# Shaping a minibinder against a bacterial response regulatory domain

The target is a bacterial response regulatory domain-containing protein, possibly just one domain of it.

Target sequence: MKSDRAVSIALYSDDSTVRASVRSALGKAISDDISIKEIVDFATASALRLYVDSKKRVDLFILDGEAVPEGGMGVARQLKDEVFNCPPVLLITGRADDNWLATWSRAEGMITHPIDPFNLAKKCAAILNAAQVNSVNPANTTVN

The starting minibinder has 84 residues: SKLSKKRRNYYKNFDQALRFLRKIAKKYGLTPEETEFIFKEISKNLLKNVGKKTQKKAEKDVKEELEKTGSSKKIAKILKKYFN

The predicted pose of the binder on its target:
Amino acid sequence: MKSDRAVSIALYSDDSTVRASVRSALGKAISDDISIKEIVDFATASALRLYVDSKKRVDLFILDGEAVPEGGMGVARQLKDEVFNCPPVLLITGRADDNWLATWSRAEGMITHPIDPFNLAKKCAAILNAAQVNSVNPANTTVN
Amino acid sequence: SKLSKKRRNYYKNFDQALRFLRKIAKKYGLTPEETEFIFKEISKNLLKNVGKKTQKKAEKDVKEELEKTGSSKKIAKILKKYFN
């Protein structure tokens, strides 16, 4: 059993309250079988982009769609367009009826502000479990 | 394999237009379906950066069109003049 899976999360929001809420909601584990190795958070999209360029492991992106000056929807779309086998993306949006934006950005899921800790953890677990099941060979990235 | 610096403006301009449209949708009561239609229409062409004074002008034109016709097609046409 892979119950000791430890994930690295990259979190983007310009709002420190949002970043604190996500950290508090997730705690040390997302579920009984998914623990958190680290959460690396970023106040700017530029800093997140530099982190992605450094090739450090990311298992899940959590992006604030309401962030300023650049929201998470465009960042998500660029990651999905340009990162080979891009890790899953969870968007945090301002409205429940923004599902079409998750589809446009190719994010694997969305939740709405304000952050519900139980909903966030359940959504993260669902996305991470789906990514694991759908991976045929996640370590093989030989195509450029 | 670095994220494209050239394409950053595309994604930033997309986000700006989206944020603007979502703000006016909330303010003037556009449905999600109307909002999606308008955004898809204006994003068919390259989106440009739009300053706040021009955004205010665009919002005024949208408000006037909503009061006159309420047509999502005409609102998209108005916004194309500002954002494309």
């Amino acid at each position: 059993m892979k119950s000791d899976r430890a994930v690295s999360i990259a979190l983007y929001s310009d709002d420190s309250t949002v970043r604190a809420s996500v950290r508090s909601a997730l705690g040390k584990a997302i579920s009984d079988d998914i623990s958190i190795k680290e959460i690396v958070d970023f106040a700017t999209a530029s800093a997140l982009r530099l982190y992605v360029d450094s090739k450090k492991r990311v298992d899940l992106f959590i992006l604030d769609g309401e962030a300023v000056p650049e929201g998470g929807m465009g960042v998500a779309r660029q990651l999905k367009d340009e990162v080979f086998n891009c890790p899953p993306v969870l968007l945090i949006t301002g409205r429940a009826d923004d599902n079409w934006l998750a589809t446009w950005s190719r994010a694997e899921g969305m939740i709405t502000h304000p952050i519900d800790p139980f909903n966030l953890a359940k959504k993260c677990a669902a996305i991470l479990n789906a990514a694991q099941v759908n991976s045929v060979n996640p370590a093989n990235t030989t195509v450029n | 394999s670095k994220l494209s610096k050239k394409r950053r403006n595309y994604y930033k301009n997309f986000d700006q237009a989206l944020r603007f449209l979502r703000k006016i949708a909330k303010k003037y009561g556009l449905t999600p379906e109307e909002t999606e239609f308008i955004f898809k229409e204006i994003s068919k062409n390259l989106l440009k950066n739009v300053g706040k004074k021009t955004q205010k002008k665009a919002e005024k034109d949208v408000k006037e069109e909503l009061e006159k016709t309420g047509s999502s097609k005409k609102i998209a046409k108005i916004l194309k003049k500002y954002f494309n």

The site runs from target Arg49 and Glu82, across the loop and helix around Gly71, to the region of Arg95, Trp100 and Trp104. Every structure and effect described here is computed, not measured. Each design adds mutations to the reference, the best binder so far, and they carry forward only if it becomes the new reference.

## The helices facing the target

Before ordering L18Y/E36K, should we expect better or worse binding than the reference? Binder Leu18 rests against target Met73, Trp100 and Leu101, and binder Glu36 against target Trp100.

Result: Worse; predicted binding drops. Both positions keep their partners and Tyr18 adds a hydrogen bond to target Asp98, but binder Leu3 loses some contacts. The larger ring may shift the helix, though the charge reversal could also be responsible.

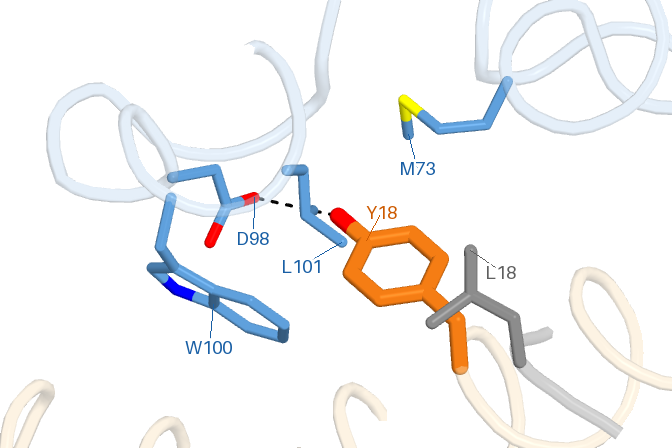
L18Y beside target Met73, Asp98, Trp100 and Leu101, with the old side chain gray, the new one orange and target residues blue. These views use one predicted model apiece and draw its polar contacts as dashes; the text goes by what most predictions agree on, which may be fewer bonds.

Would Y11W/E36F make the binder better? Binder Tyr11 lies against target Gly74, Arg77, Gln78 and Asp81, hydrogen bonding to the last; binder Glu36 meets target Trp100.

Result: Probably not; it looks worse in the prediction. Phe36 adds contact with target Trp104, but Trp11 keeps only target Arg77 and Gln78. Losing tyrosine's fit and hydrogen bond is a plausible cost.

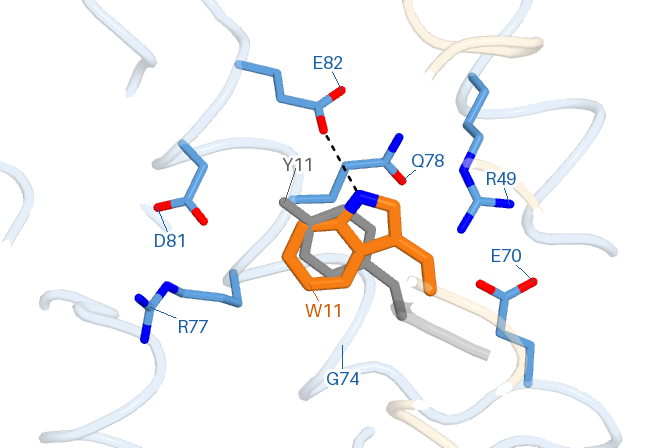
Y11W with target Gly74, Arg77, Gln78 and Asp81.

What is the verdict on R8Q/R19K? Binder Arg8 touches the like-charged target Arg49, while binder Arg19 hydrogen bonds to the backbone of target Glu66 and Ala67.

Result: Neutral, as modelled. Gln8 still touches target Arg49, and Lys19 keeps the bond to target Ala67. Either both mutations matter little, or relieved repulsion offsets the lost bond.

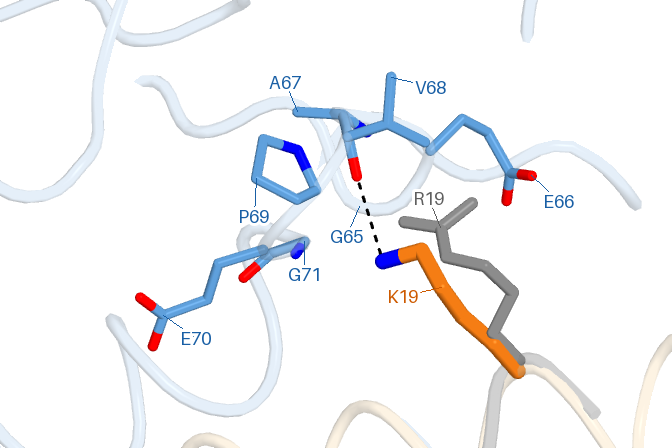
R19K along the target loop from Gly65 to Gly71.

## The N-terminal loop and neighboring helices

What effect does L3P/E36D have on binding? Binder Leu3 nestles among target Arg49, Val52, Gln78, Leu79 and Glu82, with a backbone hydrogen bond to Asp53. Binder Glu36 touches target Trp100.

Result: None is predicted. Pro3 only grazes target Gln78, and binder Lys2 and Ser4 lose their contacts, while Asp36 hydrogen bonds to target Trp104. That bond may compensate, or the loop may contribute less than its contacts suggest.

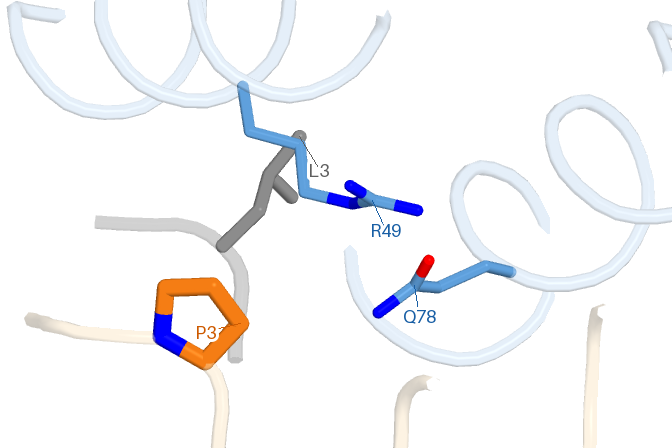
L3P near target Arg49 and Gln78, with the old binder overlaid on the new pose.

Is Y11Q/F14D a stronger binder than the reference, or a weaker one? Binder Tyr11 sits along the target helix from Gly74 to Asp81, and binder Phe14 meets target Trp104.

Result: A far weaker one, by prediction. The binder cannot be placed reliably, so its new contacts are unknown. Replacing both rings with polar groups probably removes important packing.

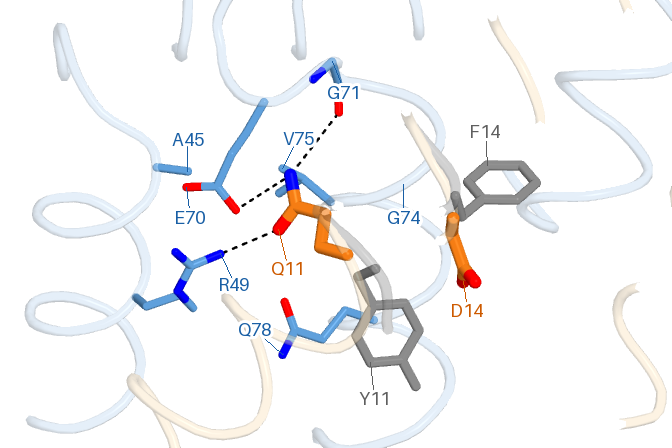
Y11Q/F14D with target Glu70, Gly74 and Gln78.

Would L3V/R19M disrupt binding? Binder Leu3 sits by target Val52 and Leu79, and binder Arg19 bonds to the target backbone at Glu66 and Ala67.

Result: Yes, predicted binding suffers. Val3 has no lasting contact, its neighbors Lys2 and Ser4 let go, and Met19 merely brushes the target loop. Methionine cannot donate arginine's hydrogen bonds, which may compound the N-terminal losses.

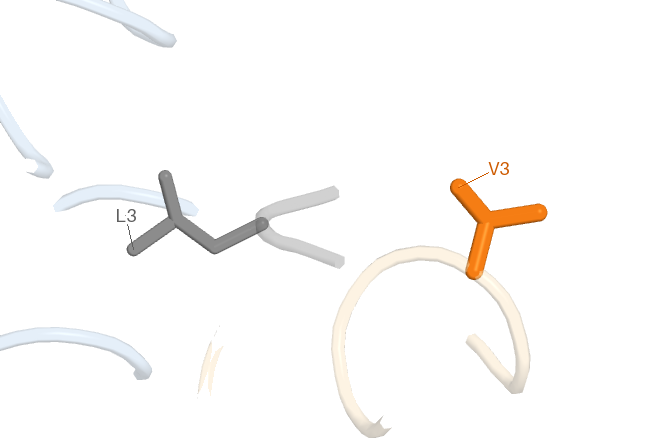
L3V, with the old binder overlaid on the new pose and no target residue near enough to draw.

If we order L3G/R19F, should it bind better or worse? The mutations replace binder Leu3, beside target Val52 and Leu79, and binder Arg19, bonded to target Glu66 and Ala67.

Result: Worse; computed binding falls. Neither new residue holds a steady contact, and binder Lys2 and Ser4 again detach. Since lysine was tolerated at position 19, a positive hydrogen bond donor may matter there, though no design isolates this.

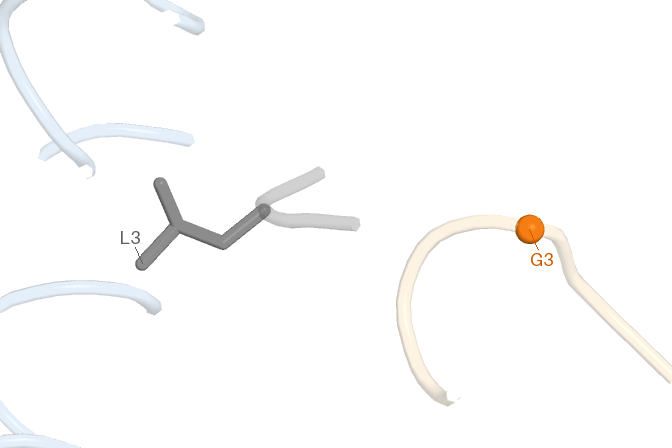
L3G, with the old binder superimposed on the new pose and no target residue within drawing range.

Would L3K/D15R improve the binder? Binder Leu3 contacts the target patch around Leu79; binder Asp15 sits against target Gly71 and hydrogen bonds to its backbone.

Result: Probably not; the prediction looks far worse, with no dependable pose. A small carboxylate suits the exposed backbone amides at the start of a target helix, whereas a long, positive arginine probably does not. Lys3 may also contribute.

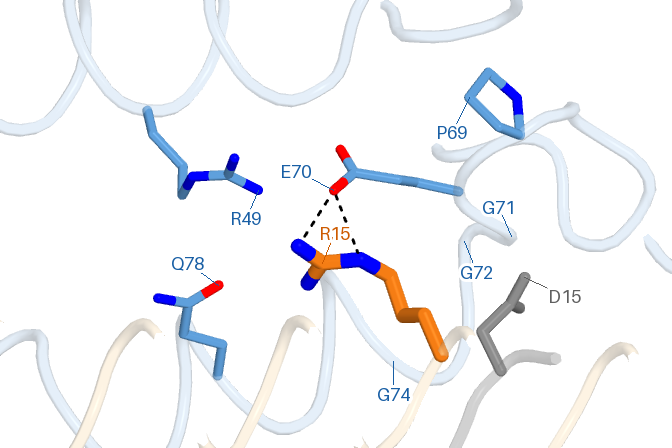
D15R with target Glu70, Gly71, Gly72 and Gly74.

And the verdict on Y11Q/R22N? Binder Tyr11 hydrogen bonds to target Asp81, while binder Arg22 forms salt bridges with target Glu66 and Asp98 and touches Leu101.

Result: Strongly detrimental, as predicted by the model. No trustworthy pose emerges. Glutamine lacks the ring's broad surface and asparagine cannot form salt bridges, so both positions may lose their hold.

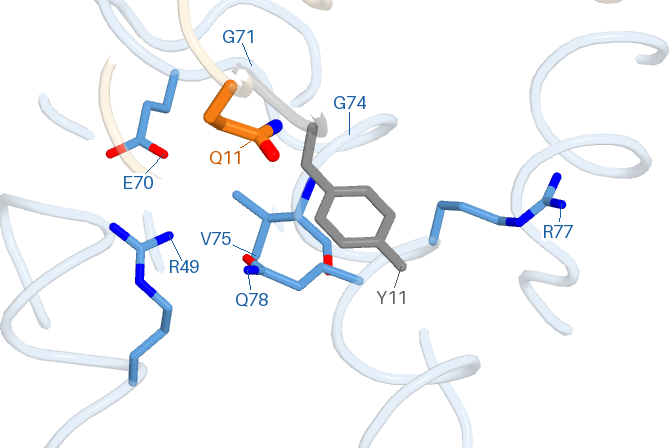
Y11Q with target Gly74, Arg77 and Gln78.

What is the binding consequence of S1Q/P32Q? Binder Ser1 hydrogen bonds to target Lys55, and binder Pro32 leans on target Asp97.

Result: None, as computed. Gln1 bonds to target Lys55 through the backbone, and Gln32 touches target Asp97 and Trp100. These peripheral positions seem to tolerate glutamine.

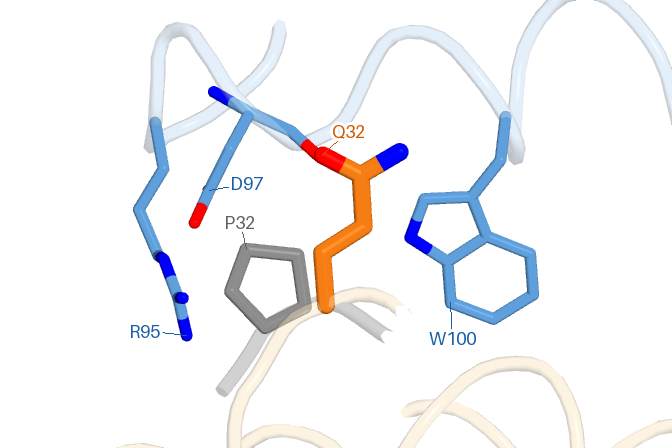
P32Q beside target Arg95, Asp97 and Trp100.

Which describes S1E/L3E, a stronger binder or a weaker one? Binder Ser1 bonds to target Lys55, and binder Leu3 contacts a target patch that includes Asp53 and Glu82.

Result: A weaker one is expected. The binder's first four residues lose their contacts. The proline design survived a similar release, so repulsion from the acidic patch, or the lack of a compensating contact, may explain the difference.

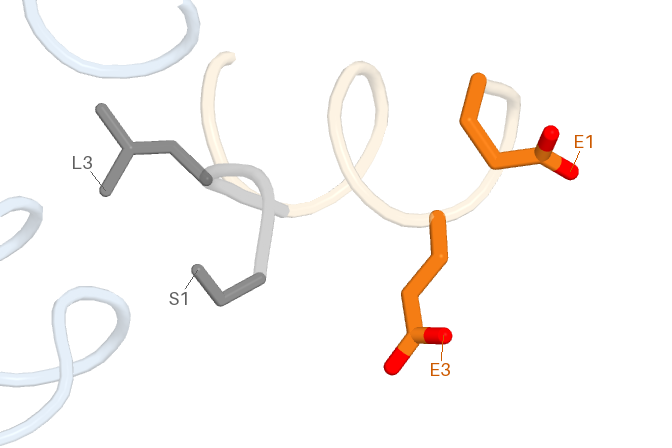
S1E/L3E, with the old binder overlaid on the new pose and no target residue close enough to show.

## The tryptophan patch and the charged edges

Would F14Q/S43E disrupt binding? Binder Phe14 lies against target Trp104, while binder Ser43 has no regular partner.

Result: No, it enhances predicted binding, and this design becomes the reference. Gln14 keeps the contact with target Trp104, Glu43 skims that ring, and binder Leu18 now reaches it too. Binder Asp15 gains contact with target Gly74. A slimmer residue 14 may let the helix settle closer, but neither mutation is tested alone.

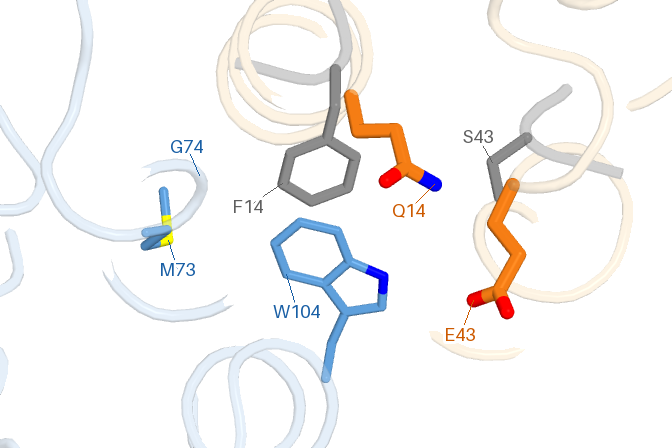
F14Q/S43E with target Met73, Gly74 and Trp104.

Is S4D/F39Y worth ordering: does it bind better or worse? Binder Ser4 makes backbone hydrogen bonds with target Gln78 and Glu82; binder Phe39 now touches target Trp100 and Trp104.

Result: Much worse; modelled binding drops sharply. Tyr39 keeps both partners, but Asp4 hardly reaches its own, and binder Tyr11 and Asp15 each lose an interaction with target Gly74. Repulsion from target Glu82 may unseat the helix, though the added hydroxyl could share the blame.

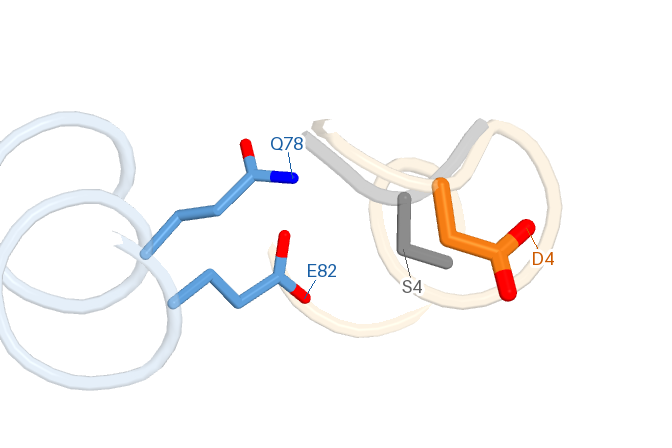
S4D beside target Gln78 and Glu82.

Would K26E/T35S make a better binder? In the reference, binder Lys26 touches target Arg95, and binder Thr35 touches target Trp100.

Result: Probably, yes; predicted binding improves, making this the new reference. Glu26 forms a salt bridge with target Arg95, and Ser35 stays against target Trp100. Turning repulsion into attraction is the likeliest explanation, although the mutations come together and binder Arg22 also moves near target Arg95.

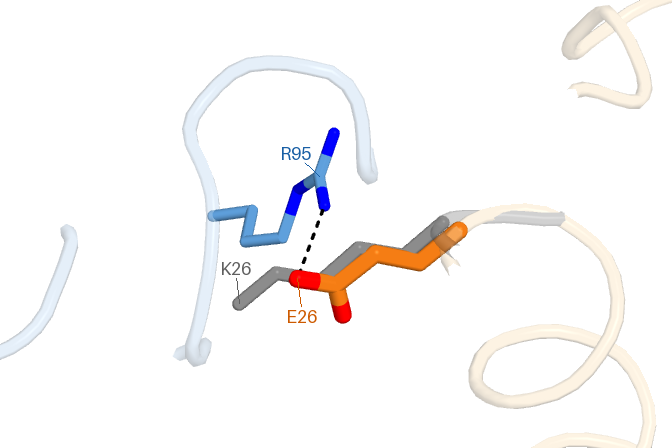
K26E beside target Arg95.

What verdict does Y11N/E26W get? Binder Tyr11 lies along target Gly74, Arg77, Gln78 and Asp81, and binder Glu26 pairs with target Arg95.

Result: Highly detrimental in the prediction. Asn11 trades those contacts for a hydrogen bond to target Glu70, Trp26 finds no stable partner, and the N-terminal loop loosens. Every design replacing Tyr11 has fared worse, which suggests it is an anchor, although each carries another mutation.

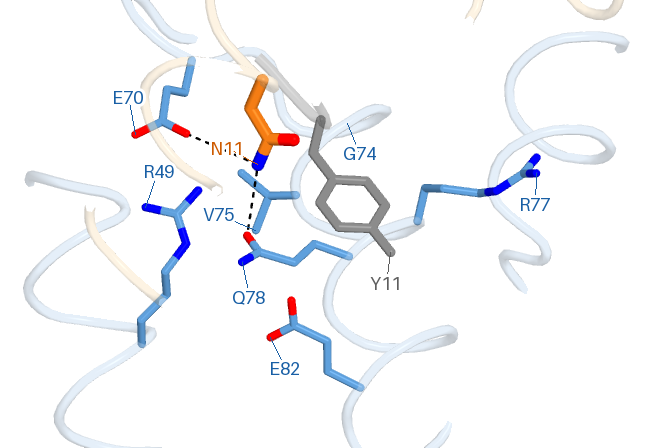
Y11N with target Glu70, Gly74, Arg77 and Gln78.

Which verdict describes the effect of R7K/L21K on binding? Binder Arg7 forms a salt bridge with target Glu82, and binder Leu21 rests on target Trp100.

Result: Decline, predicted to be steep. Lys7 scarcely reaches target Glu82. Lys21 still touches target Trp100, but binder Ser35 and Glu36 no longer do. Shorter reach at position 7 and a charge in the hydrophobic packing at 21 are both plausible causes.

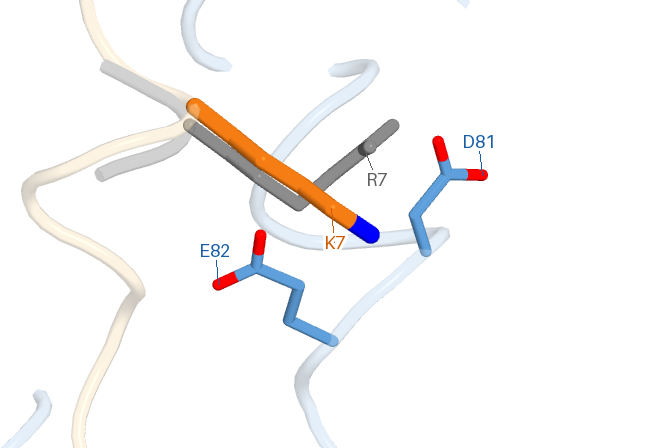
R7K beside target Asp81 and Glu82.

Is F39S/K68R stronger or weaker than the reference? Binder Phe39 contacts target Trp100 and Trp104; binder Lys68, in the third helix, has no steady target contact.

Result: A far stronger binder is predicted, and it becomes the reference. Ser39 touches only target Trp100, and Arg68 remains off the interface. Binder Asp15, Arg19 and Arg22 gain contacts with target Glu70, Pro69 and Trp100, respectively, while binder Leu18 leaves target Trp100 and binder Glu26 loses its salt bridge. Less bulk may let the first helix seat better, but these contacts do not fully explain so large a gain.

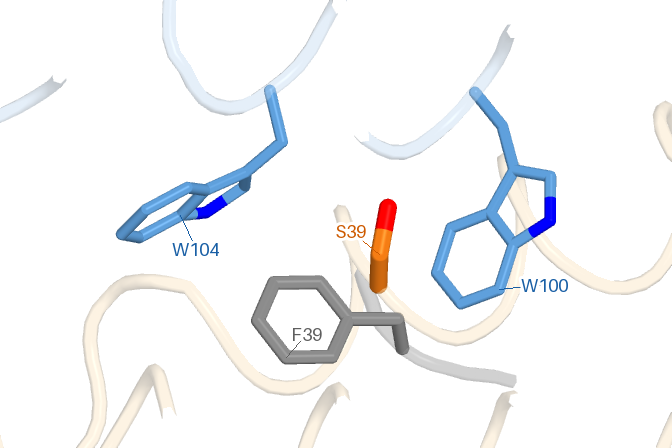
F39S beside target Trp100 and Trp104.

## The whole interface

The best design carries F14Q/K26E/T35S/F39S/S43E/K68R and is predicted to bind far better than the start. In its confidently modelled interface, binder Glu43 forms a salt bridge with target Arg77.

Final sequence: SKLSKKRRNYYKNQDQALRFLRKIAEKYGLTPEESEFISKEIEKNLLKNVGKKTQKKAEKDVKEELERTGSSKKIAKILKKYFN

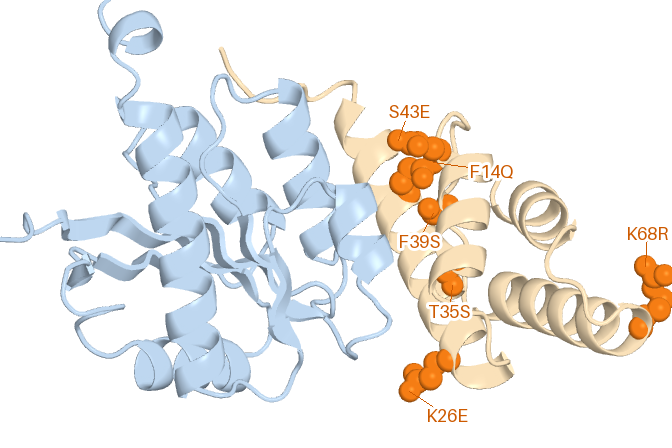
The final complex, with the target pale blue, the binder pale orange and side chains that differ from the start as orange spheres.

What does this target want from a binder? Because mutations come in pairs, preferences at single positions are inferences. The predictions favor a first helix that carries the interface: binder Tyr11 against target Gly74 to Asp81, binder Asp15 bonding to the backbone of target Gly71, Met73 and Gly74, and leucines at 18 and 21 on the target's tryptophan patch. Binder Arg7 and Arg22 meet target acids, while a positive donor at 19 serves the target's loop backbone.

Around that core, the predictions favor glutamine at binder position 14, small serines at 35 and 39, and glutamates at 26 and 43 facing target arginines. They disfavor replacing Tyr11, reversing the charge at 15, hydrophobic residues at 19, lysine at 21, and acids in the N-terminal loop.